Substitutions in a minibinder against a Megamimivirinae repeat protein

The target was a repeat protein from Megamimivirinae, possibly one domain of it.

Target sequence: MSSVFFQISPFNYLEASSTHSRYKDFALRIVTYKEDGMHFVYLPEVTIDELSILASILQAKILPNISNYRYLFY

Starting binder, the first template: SKEMEEKENKLLLRLFSSYVKFIDLDKGAIDIIIFFLNLATGKYRKQMIKQSYEVIKNAKNKGYGAYLEKRVKEVEAQ

Here is the predicted structure of the unmutated complex.
Amino acid sequence: MSSVFFQISPFNYLEASSTHSRYKDFALRIVTYKEDGMHFVYLPEVTIDELSILASILQAKILPNISNYRYLFY
Amino acid sequence: SKEMEEKENKLLLRLFSSYVKFIDLDKGAIDIIIFFLNLATGKYRKQMIKQSYEVIKNAKNKGYGAYLEKRVKEVEAQ
């Protein structure tokens, strides 16, 4: 399983996770880093086509900051 | 393209509607709401703004509600 993070603001990220799913499902959640740890809000699952659309929107608006959240997932 | 823009906005609205349904409003949630509003266009953005006003109306924390309202009005003024 692998995850991609898109930074929305200093402490808020959109996480898209793929599994070894045969159905092309991708789990989405908002990840918020607070003083007491990580907080999650789960969003509807998306298809690979919808994820591609979402990635296109986010690439036009958000600079990826993979190093920040990858550090947190050692 | 006009067709792609429609698909993008429908997806954004679906995700936004799910996000705001169960959240407790705080500073982080305000940033997320505004982030979505700035991505959407046309009638979809207007619908998301309408949903944001419902979040403002139902906010338990009146300070966060007032701040969200200020931020939403700034988006509307653009």

All structures were modelled and all effects on binding were predicted from them, not measured.

1. Asp31Gln replaced a residue in the binder's second helix that touched target Ser9. The substitution was predicted to be neutral and was not kept. Glutamine formed hydrogen bonds to target Ser9 and Asn12, which may only have repaid the cost of shedding water.

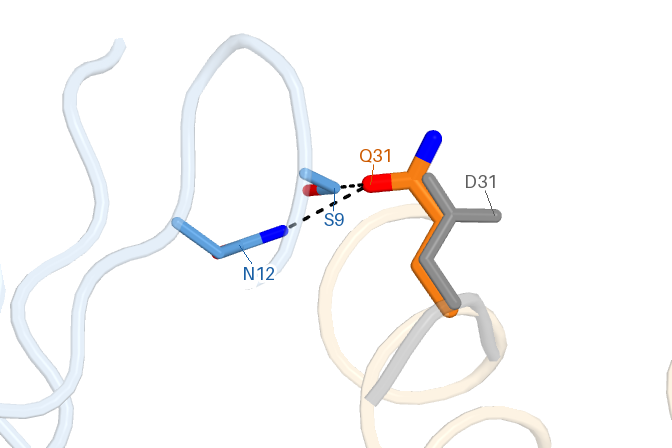
Asp31Gln beside target Ser9 and Asn12, with the old side chain gray, the new one orange and target residues blue. Only one of the repeated predictions is pictured each time, with dashes for its possible hydrogen bonds; the text counts only contacts that most of the models share.

2. Leu15Lys changed a first-helix residue that lay against target Leu28, Pro44 and Leu54. Predicted affinity decreased sharply, and leucine stayed. No reliable binding arrangement emerged, plausibly because a charge is costly to bury among nonpolar side chains.

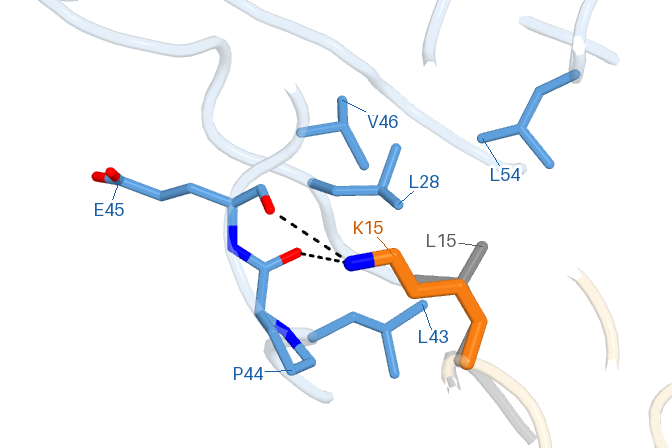
Leu15Lys with target Leu28, Leu43, Pro44 and Leu54.

3. Glu8Leu, Leu15Phe and Asp26Trp were combined. In the template, Glu8 touched target Ile53 and Ile57, Leu15 met the patch around target Leu28, and loop residue Asp26 formed a salt bridge with target Lys34. The design ranked far worse and was dropped. Its placement on the target was uncertain, so contacts could not explain the loss.

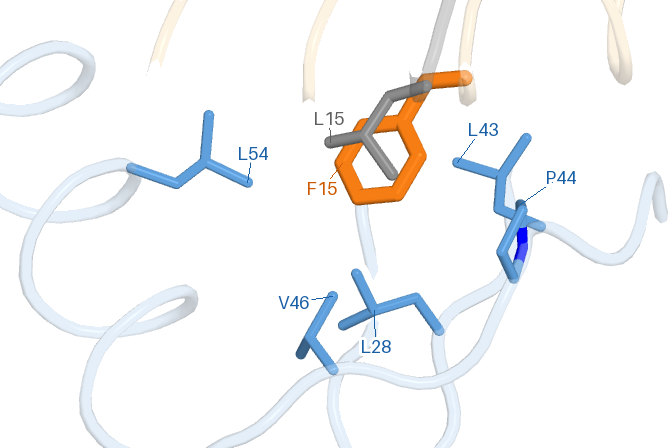
Leu15Phe from the combined design, with target Leu28, Pro44 and Leu54.

4. Leu15Phe was made alone, at the position facing target Leu28, Pro44 and Leu54. Predicted affinity was lower, and the template stood. The ring added contacts with target Leu43 and Val46, but binder Ile23 lost target Val41 and binder Phe35 lost target Ile62. The extra bulk probably disturbed the fit elsewhere.

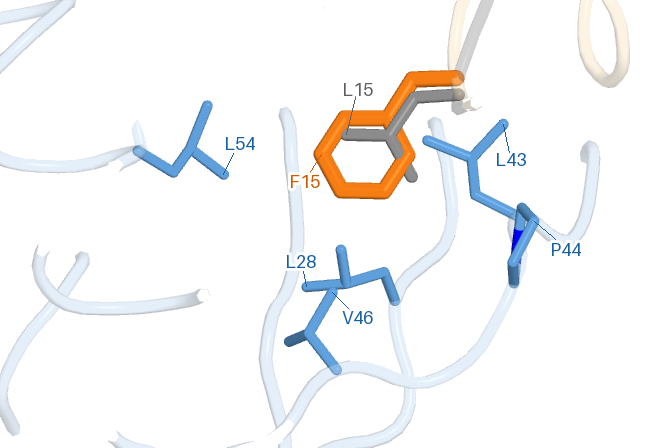
Leu15Phe with target Leu28, Leu43, Pro44, Val46 and Leu54.

5. Ile32Val shortened a second-helix side chain that met target Ile8, Asn12 and Ile30. This design ranked better and became the template. Valine kept the same partners, and binder Gly28 gained a backbone hydrogen bond to target Asn12. The smaller residue may have let the helix settle more comfortably.

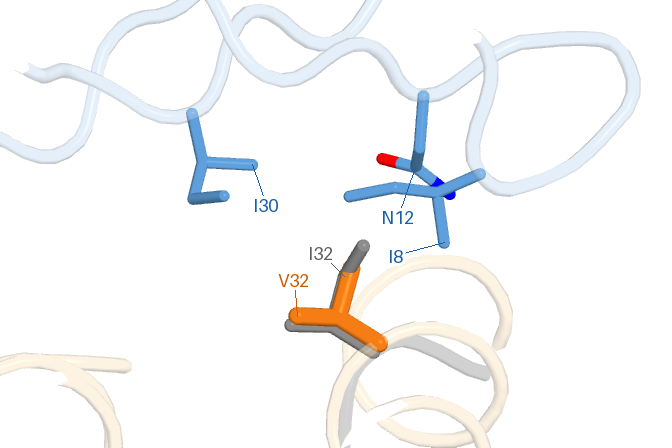
Ile32Val with target Ile8, Asn12 and Ile30.

6. Leu11Tyr, Arg14Tyr and Ile23Asn came together. On the first helix, Leu11 had touched target Glu50, Ile53 and Leu54, and Arg14 had touched target Pro44 and paired with Glu50. Loop residue Ile23 had met target Val41. The set was predicted to be deleterious and was discarded. Tyr11 contacted target Val46 and Glu50, Tyr14 kept Pro44 without the salt bridge, and Asn23 only grazed Val41. Lost charge pairing or poorer nonpolar contact could each have contributed.

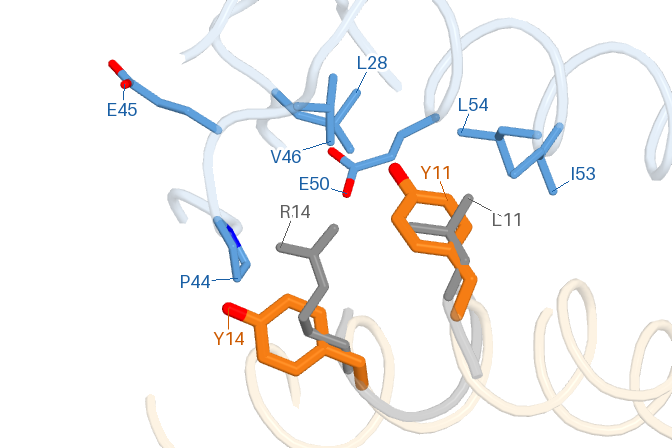
Leu11Tyr and Arg14Tyr with target Pro44, Val46, Glu50, Ile53 and Leu54.

7. Glu8Asp shortened the first-helix acid lying against target Ile53 and Ile57. Predicted affinity was essentially unchanged, so glutamate remained. Aspartate reached both isoleucines, suggesting that the extra length mattered little.

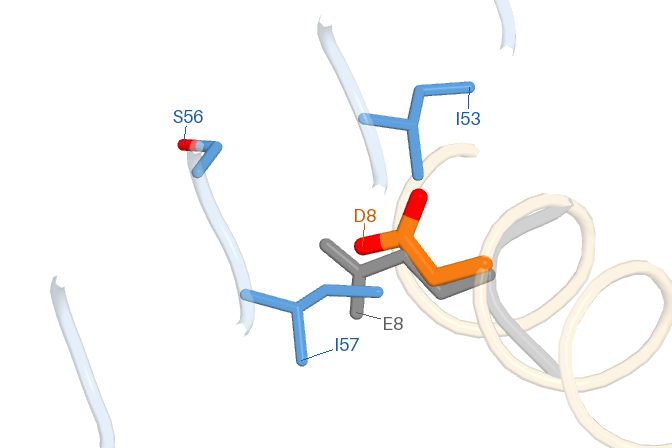
Glu8Asp with target Ile53, Ser56 and Ile57.

8. Asp26Met, Asp31Ser and Leu39Phe replaced binder residues that contacted target Lys34, Ser9 and Ile57, respectively. Predicted affinity was much lower, and none was retained. The binder could not be placed reliably. Removing the salt bridge to Lys34 was one possible cause, but the effects could not be separated.

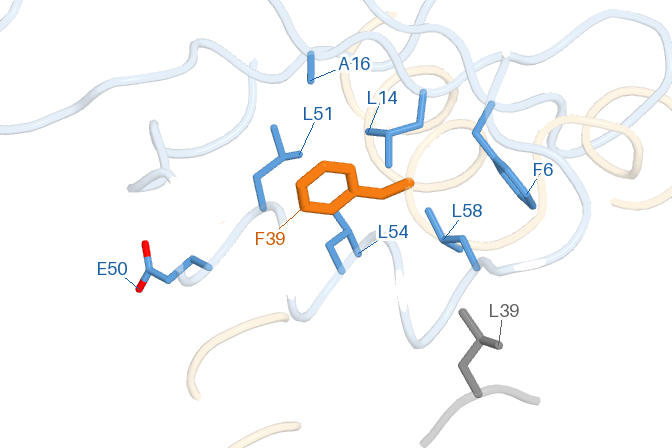
Leu39Phe, with the variant laid onto the template's pose and target Phe6, Leu14, Leu54 and Leu58 drawn.

9. Leu39Met altered a second-helix residue resting on target Ile57. The design ranked about level with the template, which was kept. Methionine reached target Lys61 as well as Ile57, while binder Val32 lost target Ile8, and these changes may have cancelled.

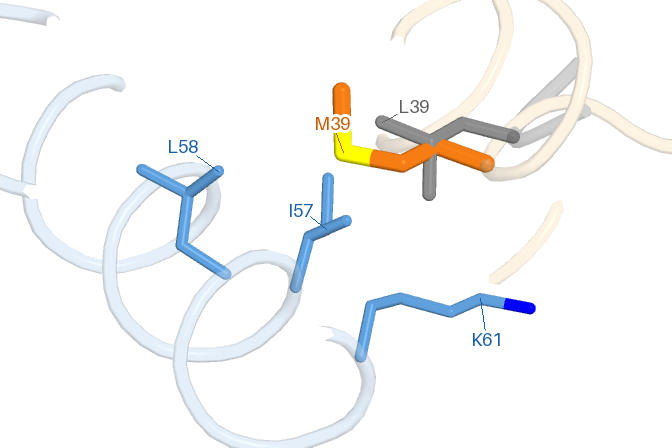
Leu39Met with target Ile57, Leu58 and Lys61.

10. Tyr19Val removed a first-helix ring that covered target Ile30, Val41 and Leu43. Predicted affinity increased, and the design became the template, now carrying Val19 and Val32. Valine made only faint contact with those residues, and binder Ser18 switched from target Pro44 to Leu43. The contacts did not readily explain the gain.

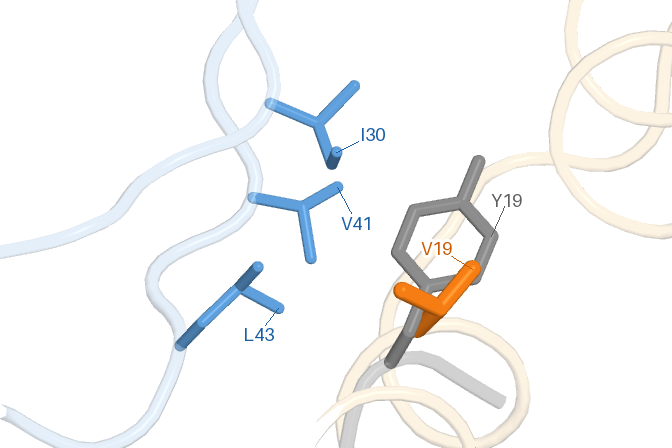
Tyr19Val with target Ile30, Val41 and Leu43.

11. Phe22Gln replaced a first-helix ring that just brushed target Val41. It was predicted to be strongly deleterious and was not adopted. Glutamine met Val41 more fully and hydrogen-bonded to the backbone of target Tyr42, but binder Phe35 lost target Phe6 and binder Leu39 lost target Ile62. Phenylalanine may have helped position the binder's helices.

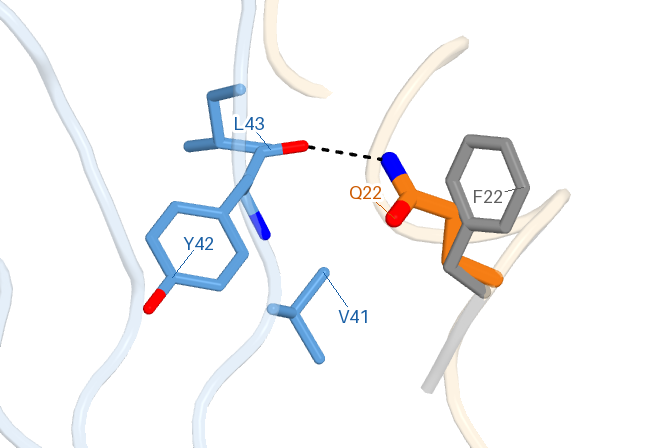
Phe22Gln with target Val41, Tyr42 and Leu43.

12. Phe22Tyr added a hydroxyl to the same ring near target Val41. The design ranked far worse, leaving the template in place. Tyrosine skimmed target Val41 and Tyr42, and binder Phe35 again lost target Phe6. A polar group may have been unwelcome here, though the contacts hardly accounted for so large an effect.

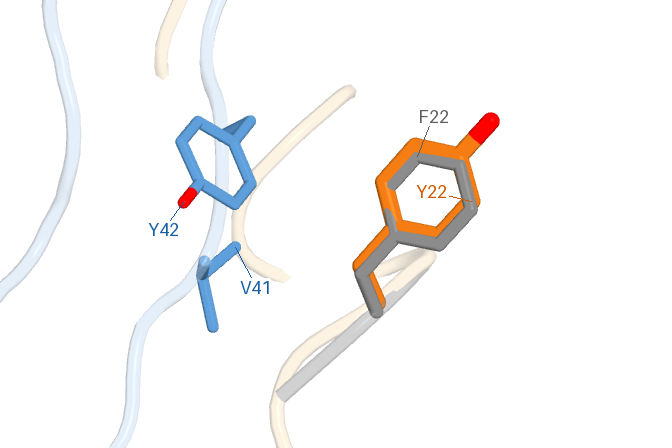
Phe22Tyr with target Val41 and Tyr42.

13. Asp26Phe, Leu39Val and Thr41Lys were combined. In the template, Asp26 paired with target Lys34, Leu39 touched target Ile57, Lys61 and Ile62, and loop residue Thr41 grazed Lys61. Predicted affinity decreased greatly, and the design was set aside. Phe26 lay against target Thr32 and Lys34, Val39 kept only Ile57, and Lys41 found no lasting partner. The missing salt bridge and reduced packing were both plausible causes.

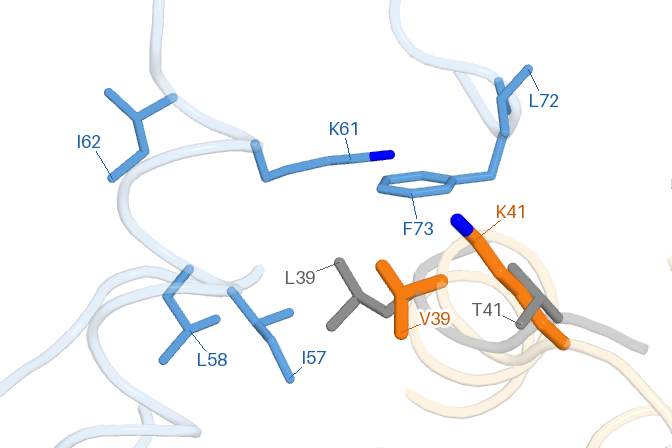
Leu39Val and Thr41Lys with target Ile57, Leu58, Lys61 and Ile62.

14. Asp31Ala, Val32Met and Phe35Val all fell on the second helix. Asp31 had touched target Ser9; Val32, target Ile8, Asn12 and Ile30; and Phe35, target Phe6, Ile8, Leu58 and Ile62. This design ranked far worse and was dropped. The binder shifted, with Ala31 meeting target Phe73, Met32 keeping Ile8 and Ile30, and Val35 keeping only Ile62. The backbone hydrogen bond to target Asn12 disappeared. Crowding at position 32 or a cavity at 35 may have unseated the helix.

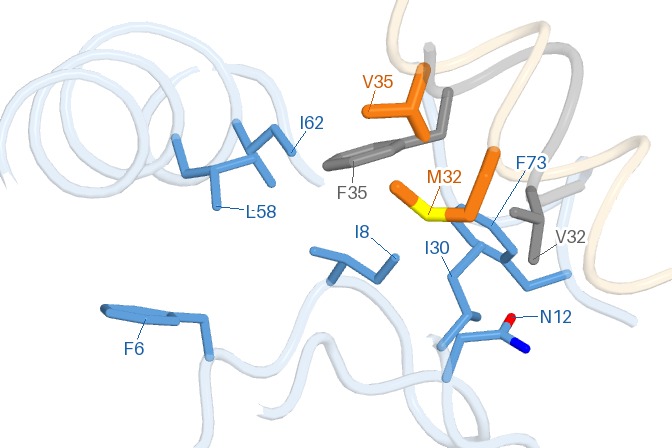
Phe35Val and Val32Met with target Phe6, Ile8, Ile30, Leu58 and Ile62.

15. Phe22Asn put a small amide in place of the ring bordering target Val41. Predicted affinity was lower, and the template was unchanged. Asparagine lightly touched target Val41 and Tyr42, while binder Ser18 gained a hydrogen bond to the Tyr42 backbone. That bond apparently did not make up for losing the nonpolar ring.

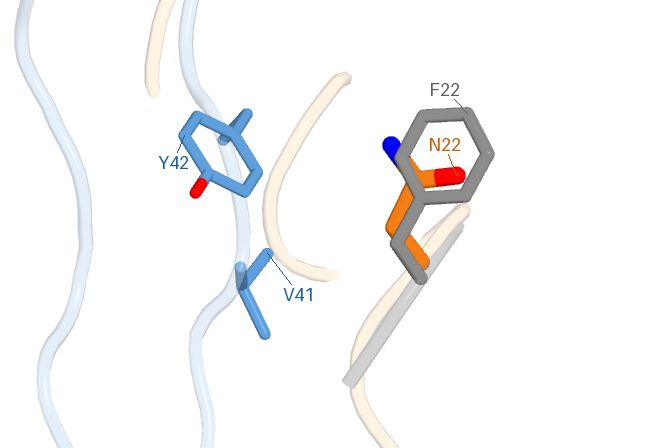
Phe22Asn with target Val41 and Tyr42.

16. Asp26Asn, Asp31Tyr and Leu39Phe changed the binder's partners for target Lys34, Ser9 and the Ile57, Lys61 and Ile62 patch, respectively. Together they were predicted to be strongly deleterious and were not kept. The binder moved and lost its backbone hydrogen bond to target Asn12. Asn26 had no stable contact, Tyr31 touched Asn12, and Phe39 met the same patch as leucine. The lost charge or the added bulk could have been responsible.

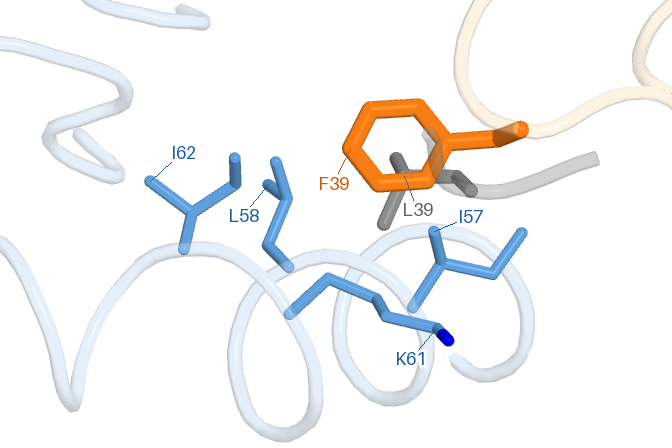
Leu39Phe with target Ile57, Leu58, Lys61 and Ile62.

17. Val19Tyr, Phe22Gln and Gly28Tyr were made together. Val19 had faintly touched target Ile30, Val41 and Leu43, Phe22 had brushed Val41, and second-helix Gly28 had made the backbone hydrogen bond to target Asn12. Predicted affinity was higher, and the design became the template. Tyr19 regained its fuller contacts, and Gln22 met Val41 and bonded to the backbone of target Tyr42. Tyr28 kept the Asn12 bond, lay against target Phe11, Thr32 and Lys34, and hydrogen-bonded to target Glu35, which also gained a salt bridge with binder Lys27. This added surface may have outweighed two residues that had each ranked worse separately. However, Gly28Tyr was never tested alone, and the substitutions may have depended on one another.

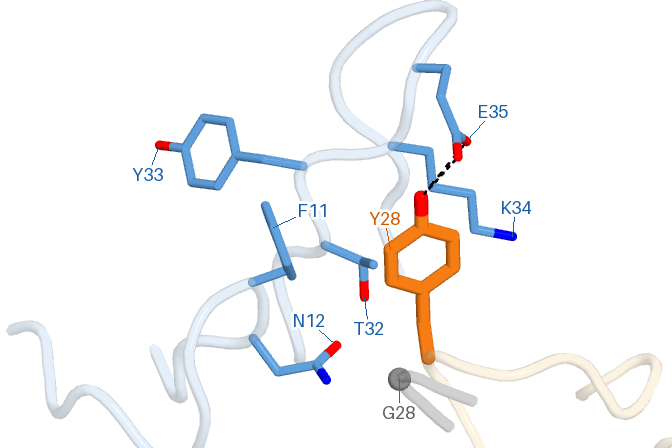
Gly28Tyr with target Phe11, Asn12, Thr32, Lys34 and Glu35.

Design 17 was the best overall and ranked far better than the starting binder, with a confidently modelled interface. It differed from the start by Phe22Gln, Gly28Tyr and Ile32Val.

Final sequence: SKEMEEKENKLLLRLFSSYVKQIDLDKYAIDVIIFFLNLATGKYRKQMIKQSYEVIKNAKNKGYGAYLEKRVKEVEAQ

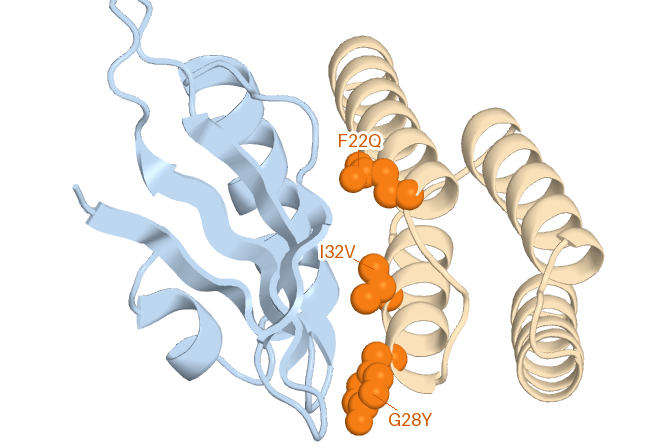
The whole final complex, with the target pale blue, the binder pale orange and side chains that differ from the start as orange spheres.

Against this target, the predictions favored a closely fitted nonpolar core. Binder Leu11, Leu12, Leu15, Phe35 and Leu39 covered the target's helical surface from Ile53 to Ile62, and Val32 met target Ile8 and Ile30. Size mattered: leucine ranked above phenylalanine at binder position 15, and valine above isoleucine at 32, whereas methionine was tolerated at 39.

Around that core, the best design paired binder Arg14, Asp26 and Lys27 with target Glu50, Lys34 and Glu35, respectively, and set Tyr28 against target Phe11. Binder Tyr19 and Gln22 were favored only together with Tyr28. As single changes, the preferences were valine at 19 and phenylalanine at 22.

The predictions argued against lysine or a bulky ring at binder position 15, and against combinations that removed the Arg14 or Asp26 salt bridges or shrank Phe35 or Leu39, although those effects were never isolated. An added hydrogen bond or contact was not enough to raise predicted affinity reliably, particularly when packing was lost elsewhere.